The target is an ABM domain-containing protein from Rhodopseudomonas.

Target sequence: METDQARAIHLKLRCRGPDGQDLIDYLREAAPFYQELPGVTIRLLRNVERPGEFVEIVEYATREAFDADQIRIAEDQQMLKLLGRWRALLTDPPVVEHYEDISTSIG

Starting nanobody, numbered sequentially along the chain: QVQLVESGGGLVQAGGSLRLSCAASGFTLSTALVYWYRQAPGKEREWVAAITKSGSKTEYADSVKGRFTISRDNAKNTVYLQMNSLKPEDTAVYYCYVDNGDEYWGQGTQVTVSA

Folding the sequences together gives this model.
């Protein structure tokens, strides 16, 4: 049961450029690659009051998917390139928060 | 006491070479992700090169591939960017960014390539 605990990372982002269009364009290209790792899903939420601010959500179906992605982030050559481009789109360091999905605790 | 310092910039003619250094004190670079970025006046910051935590893999922006080489010297706690065949378009302030679990940015070093 512990190995199946779903996880999420929330990345609160402030983006360069008008309305953050460069981030949207980036993720259109990059999200398919991210999601090639089984159990990884990308969601993007835009702040309705501050349109250049986003929450990028990386959802992991299991802890194993999360652990595998941490290795990919550290060592995969294509991921290295993508993350280099991603960081250039931000005006500030992202605020990163990690979550367990405990929705089964509430029914 | 914790600091990340770029050096090695300067004025060089097109076709020339420079080696930039990114040296850390107060923390270790030996297993850190290291990225080089650059920003020209009036332009957006762009990614240039990166090296993985293990140091086994490197990547480059298309505009510099084949001309620039990133490398790591653990004995000196330093990462380098060797820049060959420099073009006026490479003129920018170059910054290193380090992620070893904490994020660090250097102050930048100016590279100017004259025609």

Every structure and binding outcome here is a prediction, with no experimental measurement behind it.

Q: The binder's Ser54, in CDR2, hydrogen-bonds to the target's Glu75 through both backbone and side chain. S54G is predicted to impair recognition of the target. True?

A: True, predicted recognition is impaired, and the mutant cannot be placed reliably on the target. Glycine has no hydroxyl to offer Glu75 and may also loosen the loop.

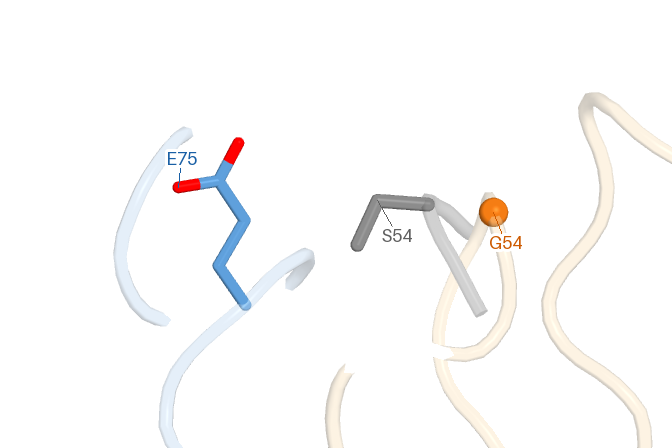
S54G beside the target's Glu75, with the old side chain in gray, the new one in orange and target residues in blue. The close-ups each come from a single predicted structure, whose polar contacts are dashed; the description keeps to bonds found in a majority of the models.

Q: In CDR2, Ala50 rests on the target's Leu80, and Glu59 lies against its Gln77, Leu80 and Lys81. Would A50M/E59S strengthen the modelled grip?

A: No, it greatly weakens the predicted grip, leaving no trustworthy pose. Methionine may crowd Leu80, but the two substitutions cannot be judged separately.

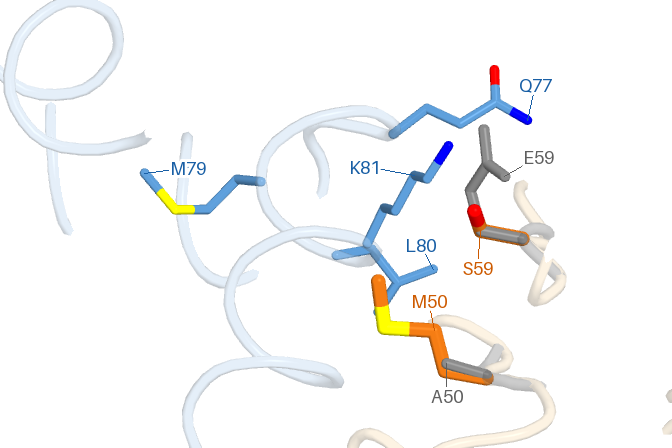
A50M/E59S overlaid on the parent's pose, with the target's Gln77, Met79, Leu80 and Lys81.

Q: Tyr35, in CDR1, touches the target's Leu80 and Gly84. Is the Y35F mutant expected to bind less or more avidly than the parent sequence, the best design so far?

A: More avidly, by prediction, so Y35F is kept. Phe35 holds both contacts and adds the target's Leu83. This nonpolar stretch of helix plausibly suits a ring without a hydroxyl.

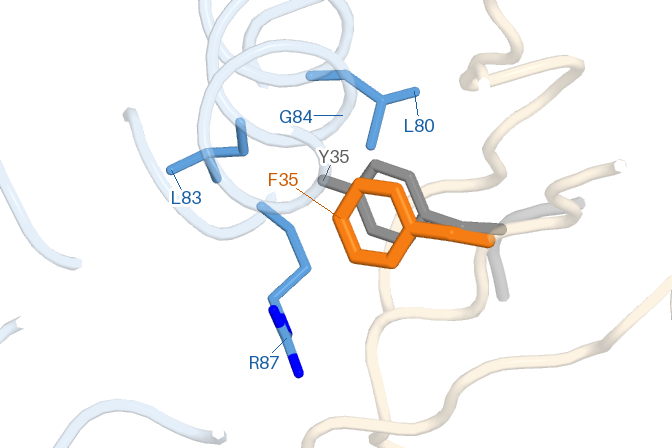
Y35F with the target's Leu80, Leu83, Gly84 and Arg87.

Q: Thr52, in CDR2, sits against the target's Glu75 and Leu80. Is T52S deleterious to predicted binding?

A: No, it is predicted to be advantageous and joins Y35F in the parent sequence. Ser52 gives up Leu80 but hydrogen-bonds to Glu75, while the binder's Glu59 gains a hydrogen bond to the target's Gln77. Losing the methyl group may let the hydroxyl turn toward the carboxylate.

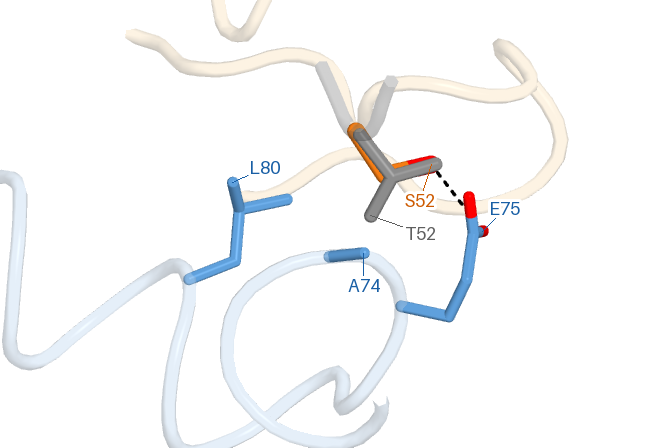
T52S with the target's Ala74, Glu75 and Leu80.

Q: Ser54 bonds to the target's Glu75, while Lys57, also in CDR2, bonds to that residue's backbone and touches the target's Gln77. S54R/K57D would impair modelled recognition. True?

A: True, predicted recognition falls sharply, and no dependable pose emerges. Arginine may be too large for the serine's place, and aspartate brings negative charge near Glu75. Either or both could be responsible.

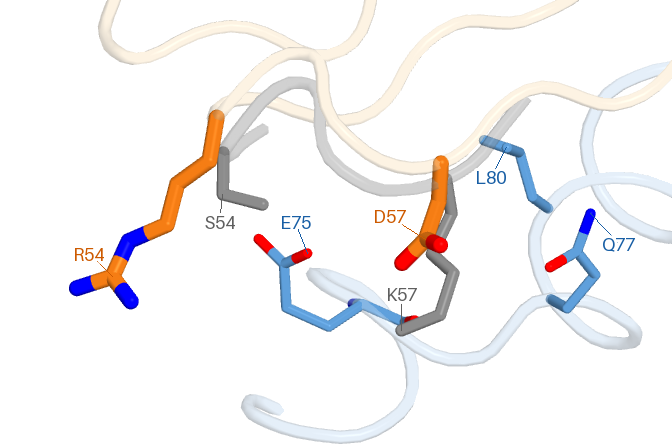
S54R/K57D overlaid on the parent's pose, with the target's Glu75, Gln77 and Leu80.

Q: Glu59 hydrogen-bonds to the target's Gln77 and touches its Leu80 and Lys81. Would E59A tighten the predicted grip?

A: No, predicted binding stays roughly where it was, and the parent sequence is retained. Ala59 still touches Leu80 and Lys81 but loses Gln77, suggesting that the carboxylate contributes little overall.

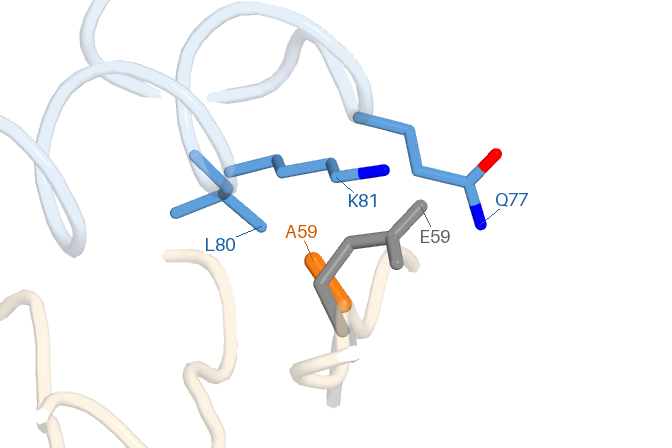
E59A with the target's Gln77, Leu80 and Lys81.

Q: The backbone of Thr58, in CDR2, bonds to the target's Gln77, and Tyr97, in CDR3, leans on and hydrogen-bonds to its Arg87. Should we expect T58N/Y97P to bind less or more avidly than the parent sequence?

A: Far less avidly, in the model. Asn58 keeps the backbone bond, but Pro97 makes no lasting contact, and the binder's Trp105 also leaves Arg87. Losing these rings around the arginine is a plausible cost, though T58N may share the blame.

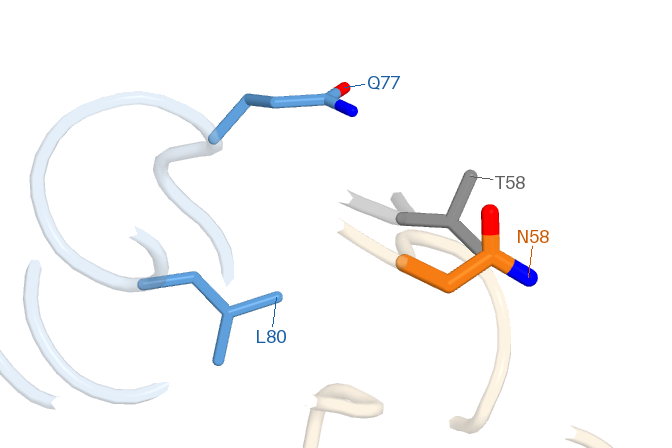
The T58N substitution with the target's Gln77 and Leu80.

Q: Ser54 makes its two hydrogen bonds to the target's Glu75. Is S54N deleterious to computed binding?

A: Yes, it is predicted to be deleterious. Asn54 finds no steady partner, the binder's Ser52 loses Glu75, and its Lys53 loses a backbone bond to the target's Ala74. The larger amide seems to unsettle the whole loop tip.

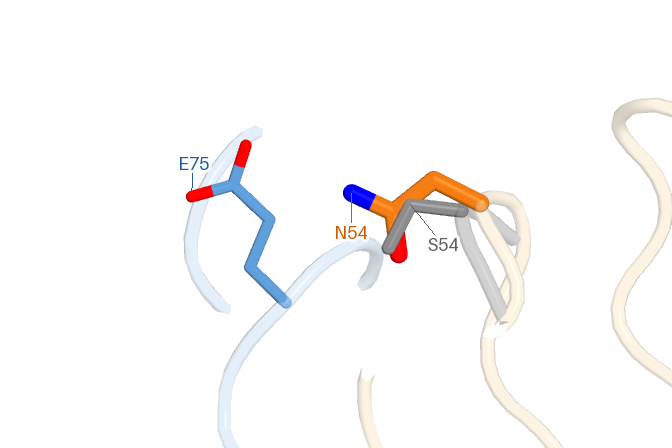
S54N beside the target's Glu75.

Q: S54E replaces the same Glu75-binding serine with glutamate and would impair predicted recognition. True?

A: True, modelled recognition suffers. Glu54 puts a negative charge beside the target's Glu75, and the binder's Ser52 again loses its hold there. A new salt bridge from the binder's Asp99 to the target's Arg87 apparently cannot offset this.

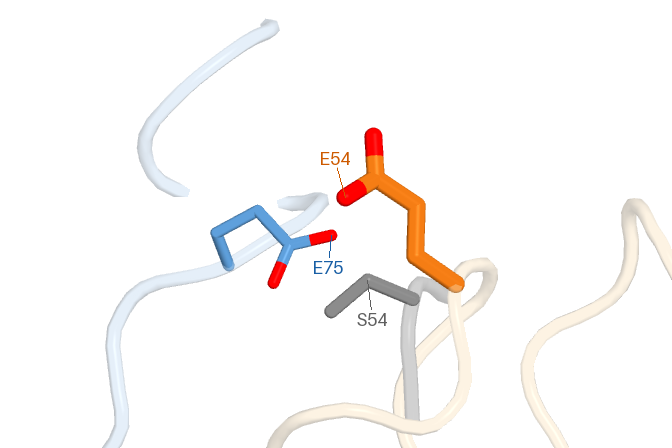
S54E beside the target's Glu75.

Q: Lys57 bonds to the backbone of the target's Glu75 and touches its Gln77. Would K57N strengthen the computed grip?

A: No, the predicted grip is much weaker, although Asn57 keeps both contacts. Elsewhere, some contacts form while the binder's Ser56 and Trp105 let go of the target's Glu75 and Arg87, respectively. Losing positive charge near Glu75 may matter, but the contacts alone do not explain so large a drop.

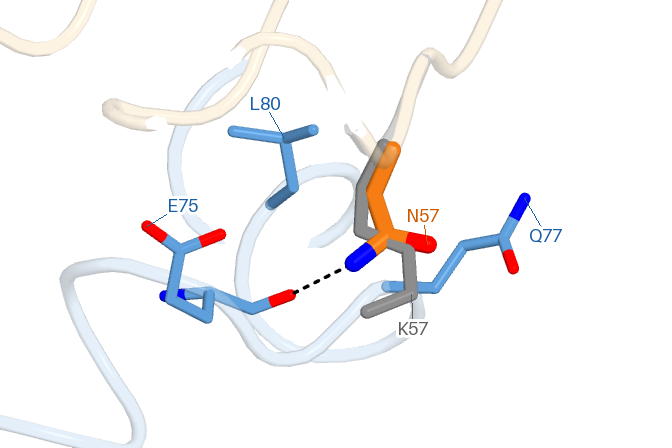
K57N with the target's Glu75, Gln77 and Leu80.

Q: Phe35 touches the target's Leu80, Leu83 and Gly84, while Glu59 bonds to its Gln77 and touches Leu80 and Lys81. Is F35Y/E59N predicted to bind less or more avidly than the parent sequence?

A: More avidly, according to the model, and both substitutions are carried forward. Tyr35 touches only Gly84, while Asn59 bonds to the backbone of Gln77 and packs against Gln77 and Lys81. The binder's Asp62 regains a salt bridge with Lys81, though Ser56 and Lys57 lose their bonds to the target's Glu75. Since Phe35 earlier beat tyrosine, Asn59 is the likelier source of the gain, but it is not tested alone.

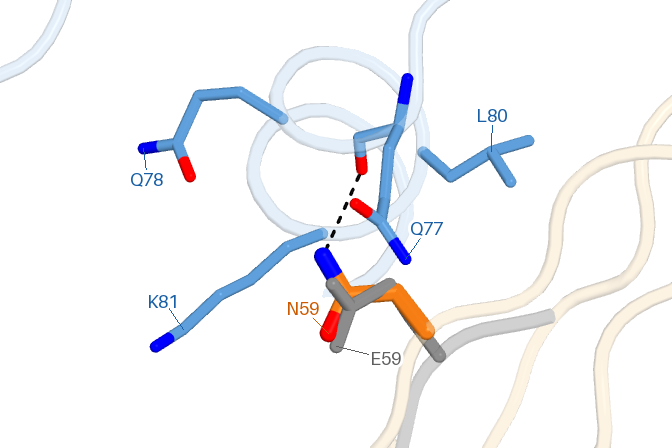
The E59N substitution with the target's Gln77, Gln78, Leu80 and Lys81.

Q: Ser52 hydrogen-bonds to the target's Glu75 and now touches its Leu80 too. Is S52E deleterious to modelled binding?

A: Yes, predicted binding is weaker. The binder adopts a different pose, with Glu52 touching Leu80 and forming a salt bridge to the target's Arg87. Repulsion from Glu75 probably disfavors the original arrangement.

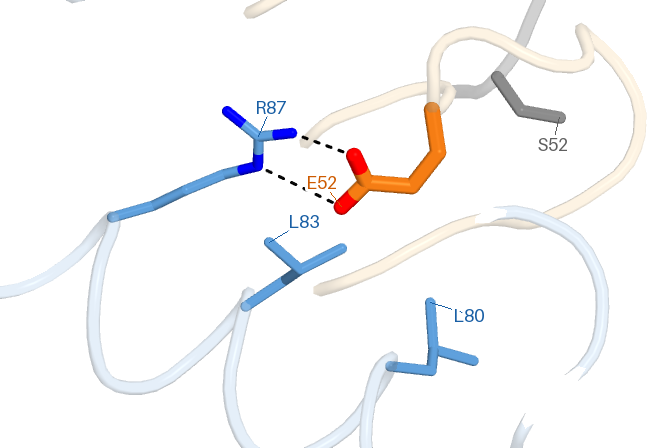
S52E, with the old binder overlaid on the new pose, and the target's Leu80, Leu83 and Arg87.

Q: Ile51, in CDR2, only grazes the target's Leu80, and the backbone of Thr58 bonds to its Gln77. I51V/T58I is expected to impair recognition. True?

A: True, predicted recognition is severely impaired. Both positions keep their contacts and a few more appear elsewhere, so the interface offers no clear explanation. These side chains may help shape CDR2 itself.

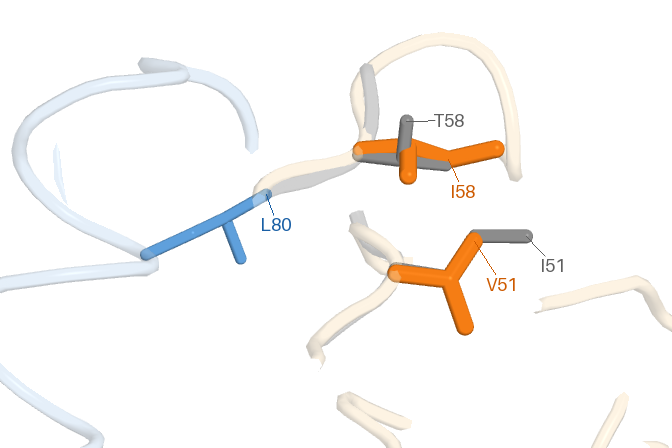
I51V/T58I with the target's Leu80.

Q: Thr58 meets the target's Gln77 through its backbone. Would T58H strengthen the predicted grip?

A: No, it weakens the modelled grip greatly. The pose shifts, His58 has no stable target contact, and the binder's Trp105 slips off the target's Arg87. Threonine may hold this strand in shape, which would also fit the poor results of the pairs containing Asn58 and Ile58.

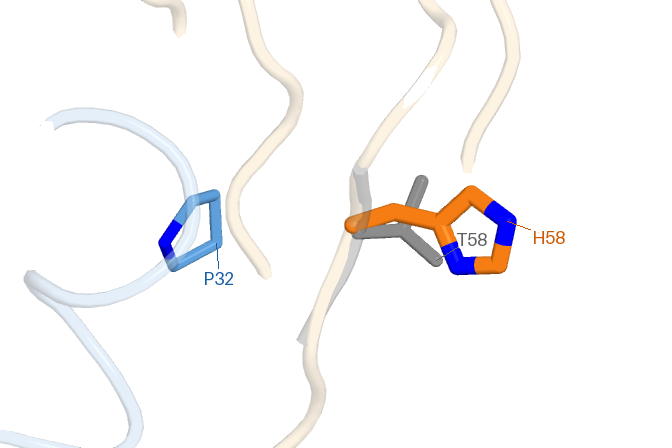
T58H, with the old binder overlaid on the new pose, and the target's Pro32.

Q: Lys53, in CDR2, rests on the target's Ala74 and shares a backbone-to-backbone hydrogen bond with it. Would the model have K53A bind less or more avidly than the parent sequence?

A: Much less avidly, it predicts, with no reliable pose. Alanine could make the same backbone bond, so the lysine's long side chain, or its charge near the target's Glu75, probably matters.

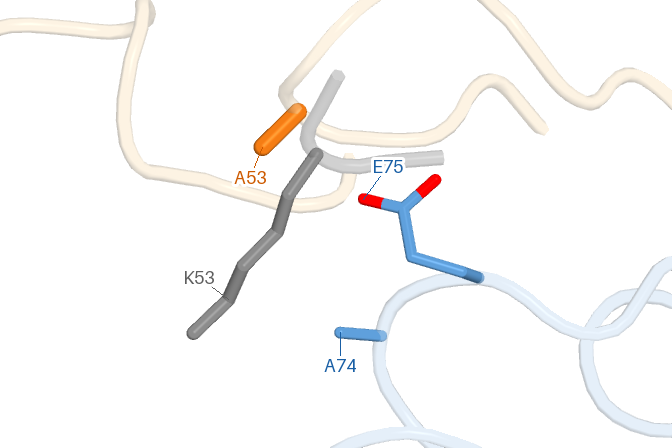
K53A overlaid on the parent's pose, with the target's Ala74 and Glu75.

Q: Ile51 brushes the target's Leu80, while Glu103, in CDR3, forms a salt bridge with its Arg87 and touches its Pro93. Is I51F/E103D deleterious to predicted binding?

A: Yes, it is predicted to be strongly deleterious. Phe51 still hardly meets Leu80, and Asp103 only skims the target's Arg87, Pro93 and Pro94. Aspartate seems too short for the salt bridge, though the bulky phenylalanine could also disturb CDR2.

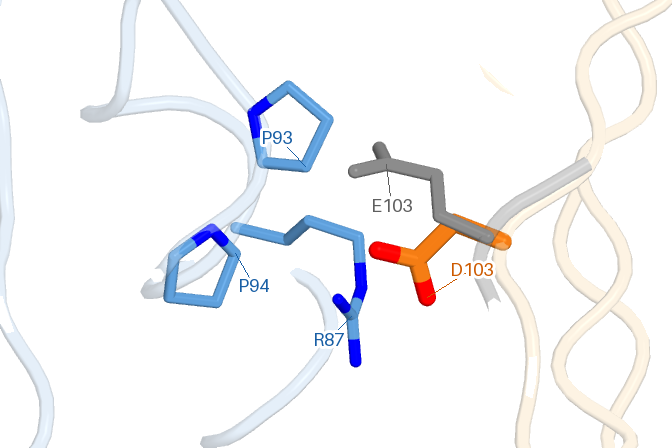
The E103D substitution with the target's Arg87, Pro93 and Pro94.

The best design overall is the one produced by F35Y/E59N. With Tyr35 restored, it differs from the start only by T52S/E59N, yet it is predicted to bind far better, with a confidently modelled interface.

Final sequence: QVQLVESGGGLVQAGGSLRLSCAASGFTLSTALVYWYRQAPGKEREWVAAISKSGSKTNYADSVKGRFTISRDNAKNTVYLQMNSLKPEDTAVYYCYVDNGDEYWGQGTQVTVSA

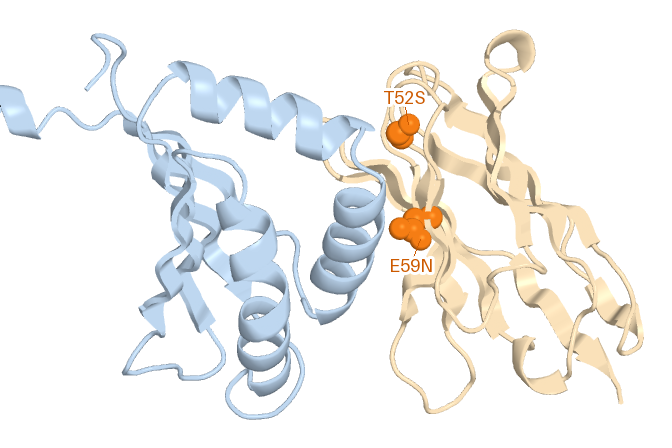
The final complex, with the target in pale blue, the binder in pale orange and the side chains that differ from the start as orange spheres.

The predictions favor a binder that follows the target's helical surface from Ile73 to Ala88. At the target's Glu75, they favor small hydroxyl side chains, Ser52 and Ser54, with Lys53 and Lys57 retained nearby. At its Gln77, they favor Thr58 for the backbone bond and Asn59 beside it, although position 59 also tolerates alanine.

Farther along, the best model places the binder's Ala50 on the target's Leu80 and Asp62 against its Lys81. The aromatic Tyr35, Tyr37 and Trp47 cover the target's Gly84, while Tyr97, Trp105 and the long acidic Glu103 surround its Arg87.

The predictions argue against negative charge at binder positions 52 and 54, against replacing Ser54 or Thr58, and against shortening Lys53 or Lys57. Changes at Ala50, Ile51, Tyr97 and Glu103 also call for caution, though each fared badly only as part of a pair.